A nanobody against a Chloroflexota heme-binding protein

The only cysteine in the target, a heme-binding protein from Chloroflexota, sits near the end of a helix, beside a hydrophobic patch with a polar and charged rim. The starting nanobody is modeled over this site. Every structure here is computed, and every statement about binding is a prediction drawn from a modeled interface, with nothing measured.

Target sequence: MATLTLAEAETILAAAKAKVFEMGAKMSVSVVDPRGDLIGMFRTDGAPWRTPAISRAKAVSSACFGRPSGELTDNAMSPVFRGMMAMEGGHMIPGQGALPVYRDGELVGAVGGSGGTAQQDEDSAQAGIDAVGLKTSA

Starting nanobody: EVQLVESGGGLVQPGGSLTLSCAASGFTFSDSLMAWYRQAPGKKRELVAGVAYYGIKSYMDSVKGRFTISRDNAKNSVYLQMNSLRAEDTAVYYCAAANLAVRGRDYWGQGTLVTVSS

This is the structural model for those sequences.
């Protein structure tokens, strides 16, 4: 299975961080592979303590369905989705802030933010993905 | 109409193996998180394993290293490879799907019985 490389994740995180600073937000941003395993993350000084975990969990949700995590909000009540969230100890959170990453129509990972508004979280992910020239849809 | 049809259940000795299959139809398979549940007599139904369209997999602790969930997206099918079976794995196994198009509702198969016994 193709995945984002560490070098790509570092580029994503650098651009996302620049966007976070531009917006004046205090946030965490996480990059995961298609299996939901963390590749890298940052937390700005002053970001609320839960934001590292939440940024990762949104990214995992986005990777799970290959869609922006905001599109998954209504699925949070599904027994199967809730069961997987419980089995993973809360490592999947539906809600706006994460985007999938595609290379040539294949999912290669996801990027998620937490700590800003829902839109700021998603915008930071978008900025990172744009910096590596990849897509957020197949 | 949504259908999930399980197969592959049966009687097997401890230490043996079985492969369960689930054929899905009637919904966009790429929009679904697929799972296997099981229910032993007198017990609550429990999630055994789940798999996302793009490869995220989860397992209950007691089956890790013994069971492998997989999906063949071209065939709209989900599998559970069960190795090193134990008596406590005896249950009816259900295929289930959480689909993005239907909020808060899962689809369920009819179940296939697995009996692990000498």
């Amino acid at each position: 299975m193709a995945t984002l490389t560490l070098a790509e994740a570092e580029t994503i995180l650098a651009a996302a961080k620049a966007k976070v600073f531009e917006m004046g937000a205090k946030m965490s941003v996480s990059v995961v592979d298609p299996r939901g395993d963390l590749i890298g993350m940052f937390r700005t000084d002053g970001a609320p303590w839960r934001t590292p975990a939440i940024s990762r969990a949104k990214a995992v949700s986005s990777a799970c369905f290959g869609r922006p995590s905001g599109e998954l909000t209504d699925n949070a009540m599904s027994p199967v989705f809730r069961g997987m969230m419980a089995m993973e100890g809360g490592h999947m959170i539906p809600g706006q802030g994460a985007l999938p990453v595609y290379r040539d129509g294949e999912l290669v990972g996801a990027v998620g933010g937490s700590g800003g508004t829902a839109q700021q979280d998603e915008d930071s992910a978008q900025a990172g993905i744009d910096a590596v020239g990849l897509k957020t849809s197949a | 109409e949504v259908q999930l049809v399980e197969s592959g259940g049966g009687l097997v000795q401890p230490g043996g193996s079985l492969t369960l299959s689930c054929a899905a139809s009637g919904f966009t398979f790429s929009d679904s998180l697929m799972a296997w549940y099981r229910q032993a007599p007198g017990k609550k139904r429990e999630l055994v394993a789940g798999v996302a369209y793009y490869g995220i997999k989860s397992y209950m602790d007691s089956v890790k290293g013994r069971f492998t969930i997989s999906r063949d997206n071209a065939k709209n099918s989900v599998y559970l490879q069960m190795n090193s079976l134990r008596a406590e794995d005896t249950a009816v196994y259900y295929c289930a799907a959480a689909n993005l198009a239907v909020r808060g509702r899962d689809y369920w198969g009819q179940g296939t019985l697995v009996t692990v016994s000498s």

Numbering runs sequentially along each chain, without an antibody scheme. At the start, the binder's CDR2 lies against target C64, its L33 and nearby framework cover the hydrophobic patch, and its CDR3 reaches target D74, N75 and S78.

The first step is Y53N in CDR2, where the tyrosine only grazes target C64. Predicted affinity is lower, and the starting design stays. The variant cannot be placed reliably, so its contacts offer no explanation.

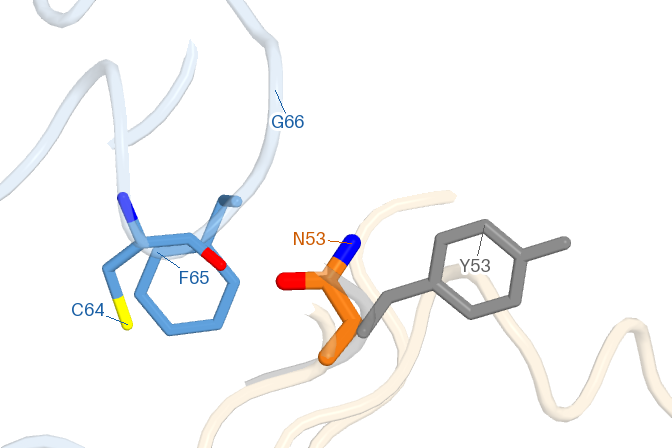
Y53N near target C64, F65 and G66, with the old side chain gray, the new one orange and target residues blue. In every panel, a dashed line is a polar contact in that particular model; the text counts only contacts that most of the models share.

R103K changes a CDR3 arginine that rests against target D74 and forms a salt bridge with it. Predicted affinity is essentially unchanged, and arginine is retained. Lysine makes the same contacts, suggesting that either positive side chain serves.

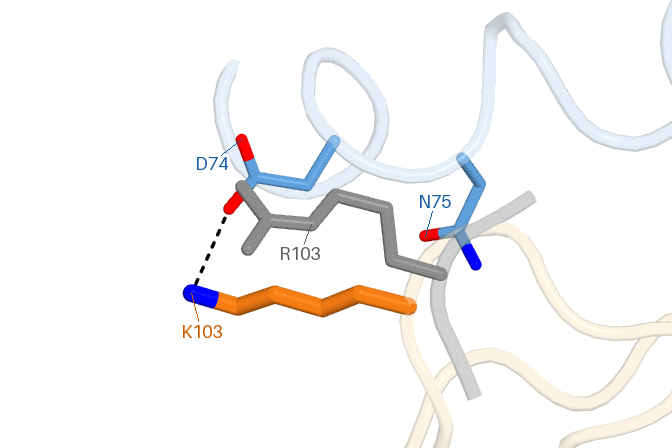
R103K beside target D74 and N75.

The next step pairs I56R in CDR2 with A98N in CDR3. The isoleucine touches target R35, V60, A63 and C64, and the alanine touches target V80. The pair outperforms the starting design in silico, and both mutations carry forward. Binder R56 still lies against target V60 and C64, adding a hydrogen bond to the R35 backbone and a salt bridge with E88. Binder N98 keeps the contact with target V80 and hydrogen-bonds to N75 and S78. Both plausibly help by pairing with polar groups at the rim, but their contributions cannot be separated.

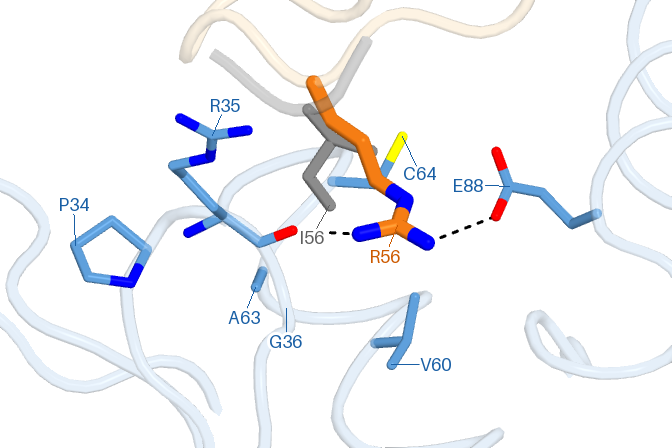
I56R among target R35, V60, A63, C64 and E88.

N98Q lengthens the binder amide that bonds to target N75 and S78. It is predicted to weaken binding greatly, so asparagine stays. No dependable pose emerges, though the extra methylene may push the amide past its partners.

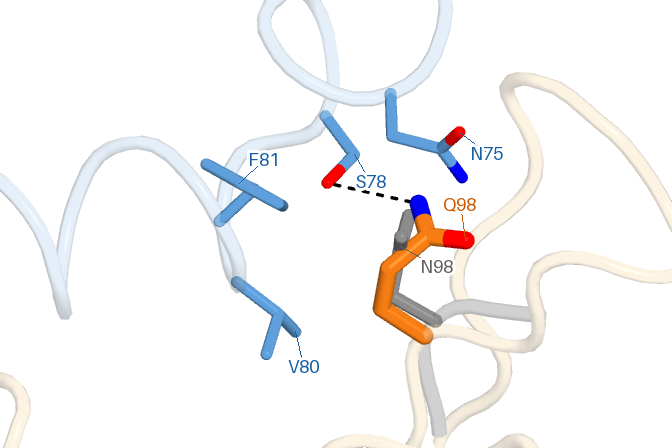
N98Q with target N75, S78, V80 and F81.

R56P replaces the CDR2 arginine that links the target's R35 backbone and E88. The variant underperforms in silico and is dropped. Its placement is uncertain, but proline can supply neither polar interaction and may also distort the binder's backbone.

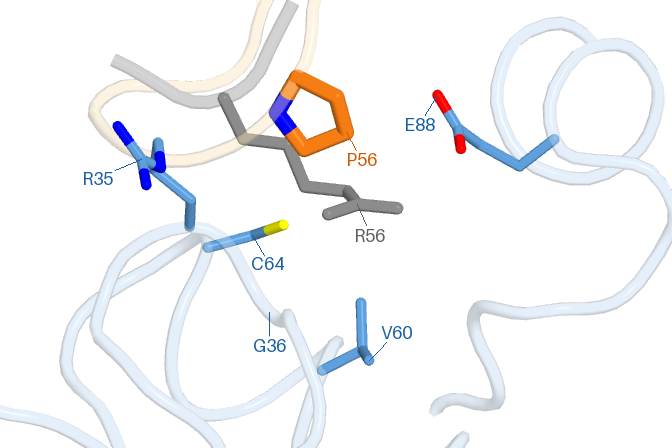
R56P near target R35, V60, C64 and E88.

D106S shortens a CDR3 aspartate that touches target V80 and hydrogen-bonds to S78 and the V80 backbone. Predicted affinity is lower, and aspartate remains. Serine keeps the backbone bond and touches target P79, but the S78 bond disappears, as does the one from binder N99 to target N75. A carboxylate probably bridges this spot better than a lone hydroxyl.

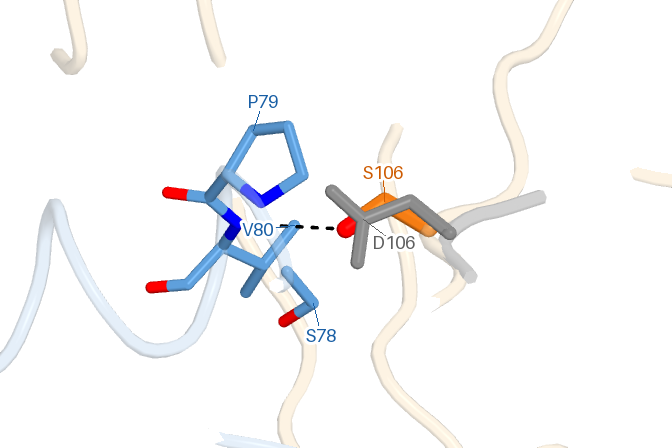
D106S beside target S78, P79 and V80.

D106W puts an indole in place of the same aspartate, next to target S78 and V80. This mutation underperforms by a wide margin in silico and is discarded. The pose is unreliable, but losing the carboxylate and adding bulk are plausible costs.

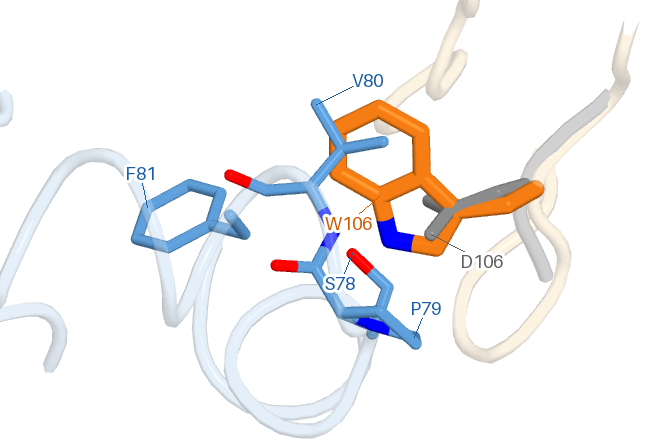
D106W laid onto the earlier design's pose, with target S78, P79, V80 and F81.

Y53S changes the CDR2 tyrosine that grazes target C64. Predicted affinity is much higher, making this the best design so far. Serine hydrogen-bonds to the target's C64 backbone, and binder Y54 gains a backbone-to-backbone bond with the same residue. Binder A52 now reaches target F65 and the binder's V102 backbone bonds to target N75, while binder N98 and L100 lose contact with target V80 and L72, respectively. A small hydroxyl side chain may let CDR2 settle against the helix end. Removing the ring is apparently not enough, since asparagine also does that.

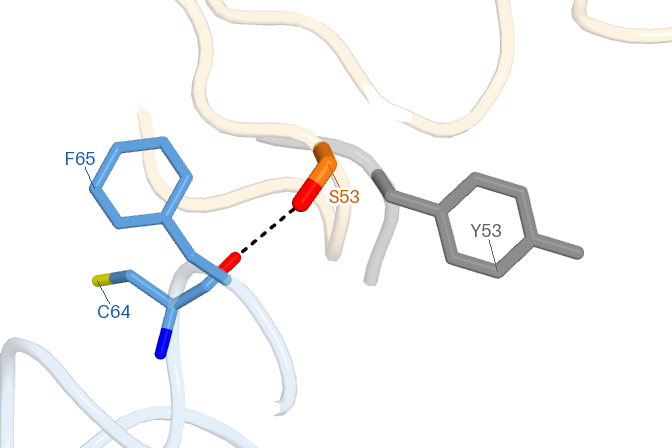
Y53S next to target C64 and F65.

A52M enlarges a CDR2 alanine that sits against target C64 and F65. Predicted affinity is far lower, and alanine is kept. Methionine touches target F65 and M84, and the loop's hydrogen bonds rearrange. New ones form to the target backbone, but those just gained by binder S53 and Y54 vanish, and binder L33 leaves target V80. The longer side chain probably levers CDR2 out of position.

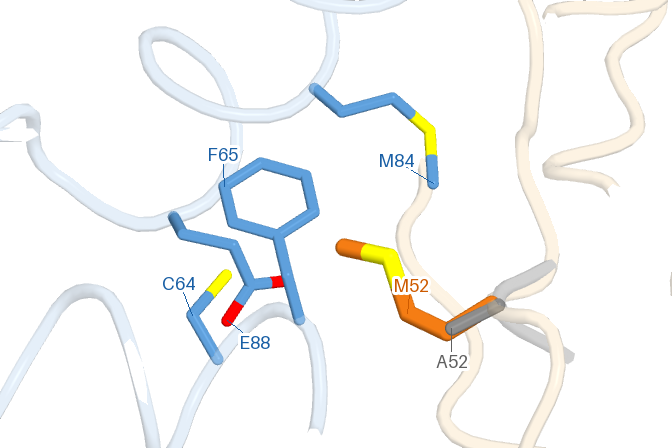
A52M with target C64, F65, M84 and E88, the old binder laid onto the new pose.

S58V in CDR2 comes together with A96I in CDR3. The serine touches target M84 and M87 and hydrogen-bonds to E88, while the alanine hardly reaches target V80. The pair is predicted to weaken binding, and neither is adopted. Valine touches all of serine's partners but cannot make the hydrogen bond. Isoleucine meets target V80 as binder W108 loses it. Either exchange could be responsible.

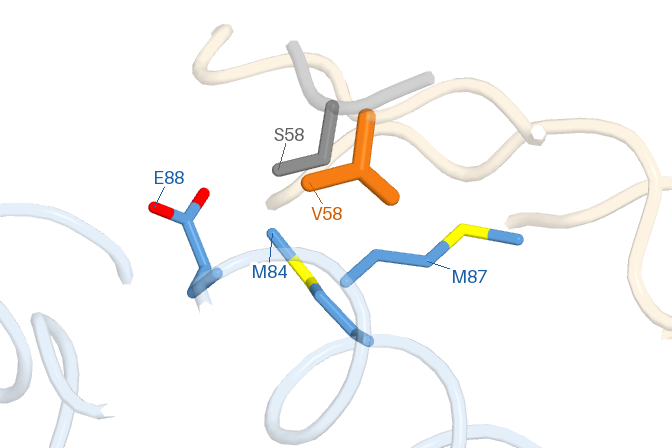
S58V facing target M84, M87 and E88.

Another step combines L33V in CDR1 with G104H in CDR3. The leucine nestles among target F65, V80, F81 and M84, and the glycine skims target D74, N75 and S78. In silico the combination underperforms heavily and is set aside. Valine falls short of target M84, histidine touches target M77, and binder Y37 loses its contact with target V80. Backbone bonding to target N75 shifts from binder N99 and V102 to L100. Poorer filling of the patch, a reshaped CDR3 or both may account for the loss.

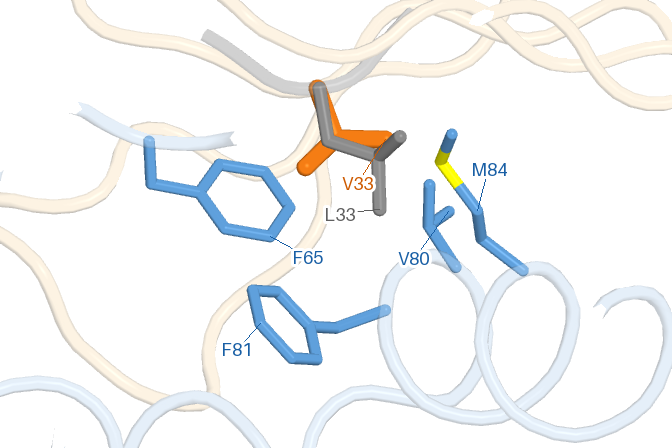
L33V among target F65, V80, F81 and M84.

L33F and G50L enlarge that same leucine and a CDR2 glycine lying just within reach of target M84 and M87. Predicted affinity is much lower, so both are rejected. Crowding over the patch is plausible, but there is no trustworthy pose, and neither mutation can be singled out.

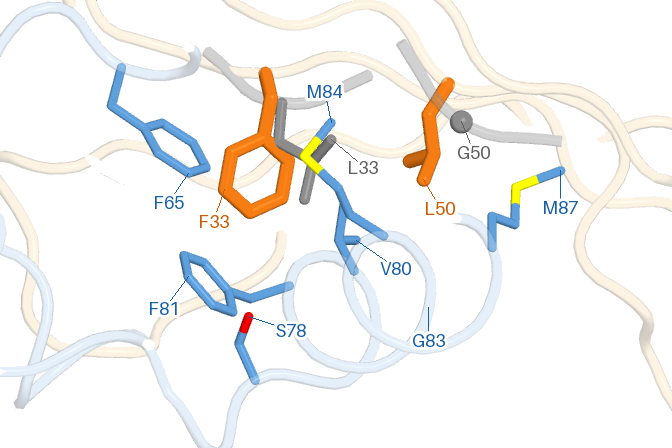
L33F and G50L with target F65, V80, F81, M84 and M87.

S58N alters the CDR2 serine that touches target M84 and M87 and bonds to E88. The mutation is predicted to weaken binding, and serine stays. Asparagine preserves those interactions and binder L100 gains target F81, so the contacts do not explain the result.

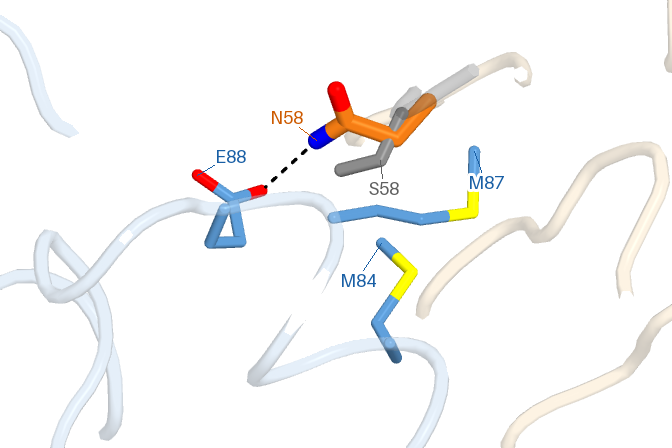
S58N beside target M84, M87 and E88.

D31I in CDR1 is paired with L100F in CDR3. The aspartate forms a salt bridge with target R67, while the leucine touches target F65 and R67 and bonds to R67 through its backbone. The variant strongly underperforms the best design so far in silico and is dropped. Phenylalanine spreads onto target L72, N75 and F81, but isoleucine scarcely meets the target, and binder N99 and V102 lose their backbone bonds to target N75. The added packing apparently cannot repay the lost salt bridge and hydrogen bonds, though each mutation's share is unknown.

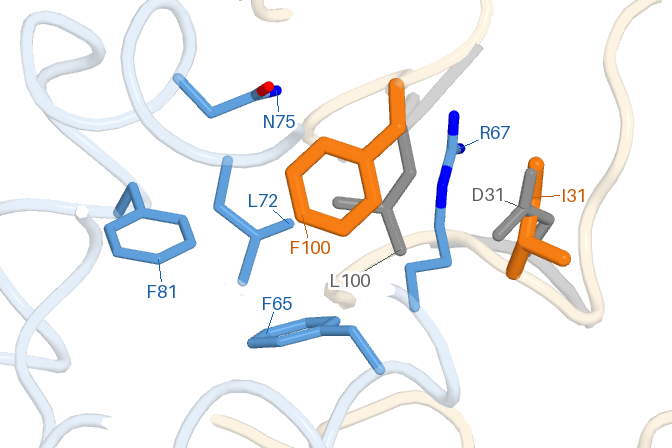
D31I and L100F with target F65, R67, L72, N75 and F81.

N98S shortens the CDR3 asparagine that bridges target N75 and S78. Predicted affinity is far lower, leaving asparagine in place. Serine bonds to target S78 and touches V80 but misses N75, whose backbone partner on the binder also switches from V102 to L100. Together with the glutamine result, this suggests that asparagine's length suits the bridge.

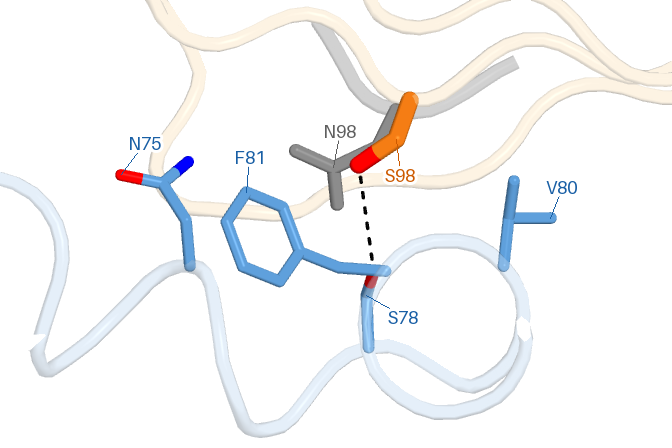
N98S near target N75, S78, V80 and F81.

Y54M replaces a CDR2 tyrosine that lies on target C64, F65, G66 and L107 and hydrogen-bonds to Y102. It is predicted to strengthen binding and carries forward. Methionine gives up the bond to target Y102, keeps the other contacts, including the backbone bond with C64, and adds A63. A flexible nonpolar chain may fit this surface better than a rigid ring.

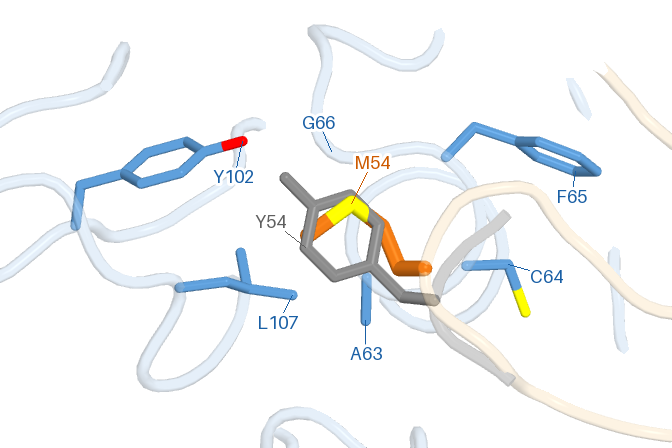
Y54M among target A63, C64, F65, G66, Y102 and L107.

L33M exchanges the CDR1 leucine that touches target F65, V80, F81 and M84. The variant underperforms in silico, and leucine is retained. Methionine reaches the same residues, while binder N98 gains target F81 and binder V102 loses its bond to target N75. Leucine's branched shape may fit better, though the contacts give little evidence.

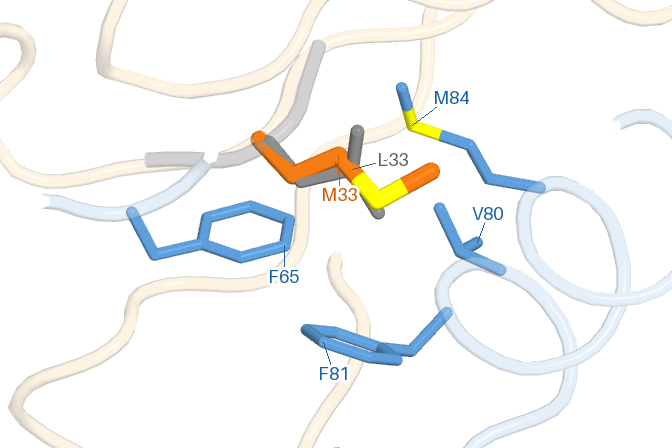
L33M with target F65, V80, F81 and M84.

The best design overall carries Y53S, Y54M, I56R and A98N. Its predicted affinity is much higher than that of the starting nanobody, and its interface is modeled with confidence.

Final nanobody: EVQLVESGGGLVQPGGSLTLSCAASGFTFSDSLMAWYRQAPGKKRELVAGVASMGRKSYMDSVKGRFTISRDNAKNSVYLQMNSLRAEDTAVYYCAANNLAVRGRDYWGQGTLVTVSS

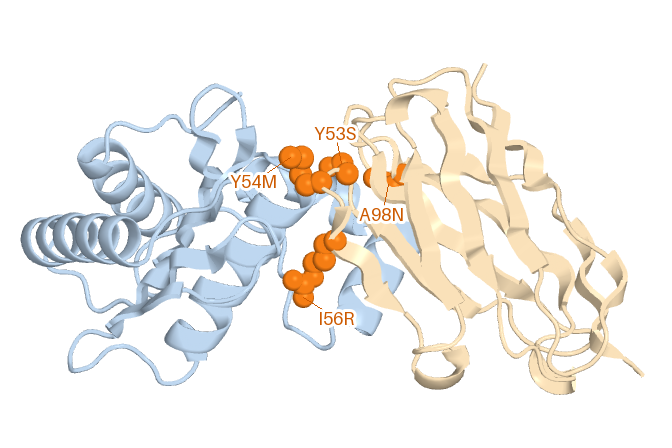
The final complex, with the target pale blue, the binder pale orange and side chains that differ from the start as orange spheres.

The predictions favor a closely fitted hydrophobic center with polar partners around it. Leucine is preferred at binder position 33, over target F65, V80, F81 and M84, with framework Y37, L47 and W108 nearby. Around target C64, the favored CDR2 has a small alanine at 52, serine at 53 and a flexible methionine at 54. The serine's own hydrogen bond is not evident in the final model, so its value may lie in seating the loop.

At the rim, the predictions favor binder R56 and S58 facing target E88, N98 bridging target N75 and S78, and D106 bonding to target S78 and the V80 backbone. Arginine or lysine at 103 suits target D74, and binder D31 pairs with target R67, though it is never tested alone. The changes to avoid are bulk at 52 or 106, serine at 106, asparagine at 53 or 58, proline at 56, a longer or shorter side chain at 98, and extra nonpolar contact bought at the cost of the hydrogen bonds to target N75.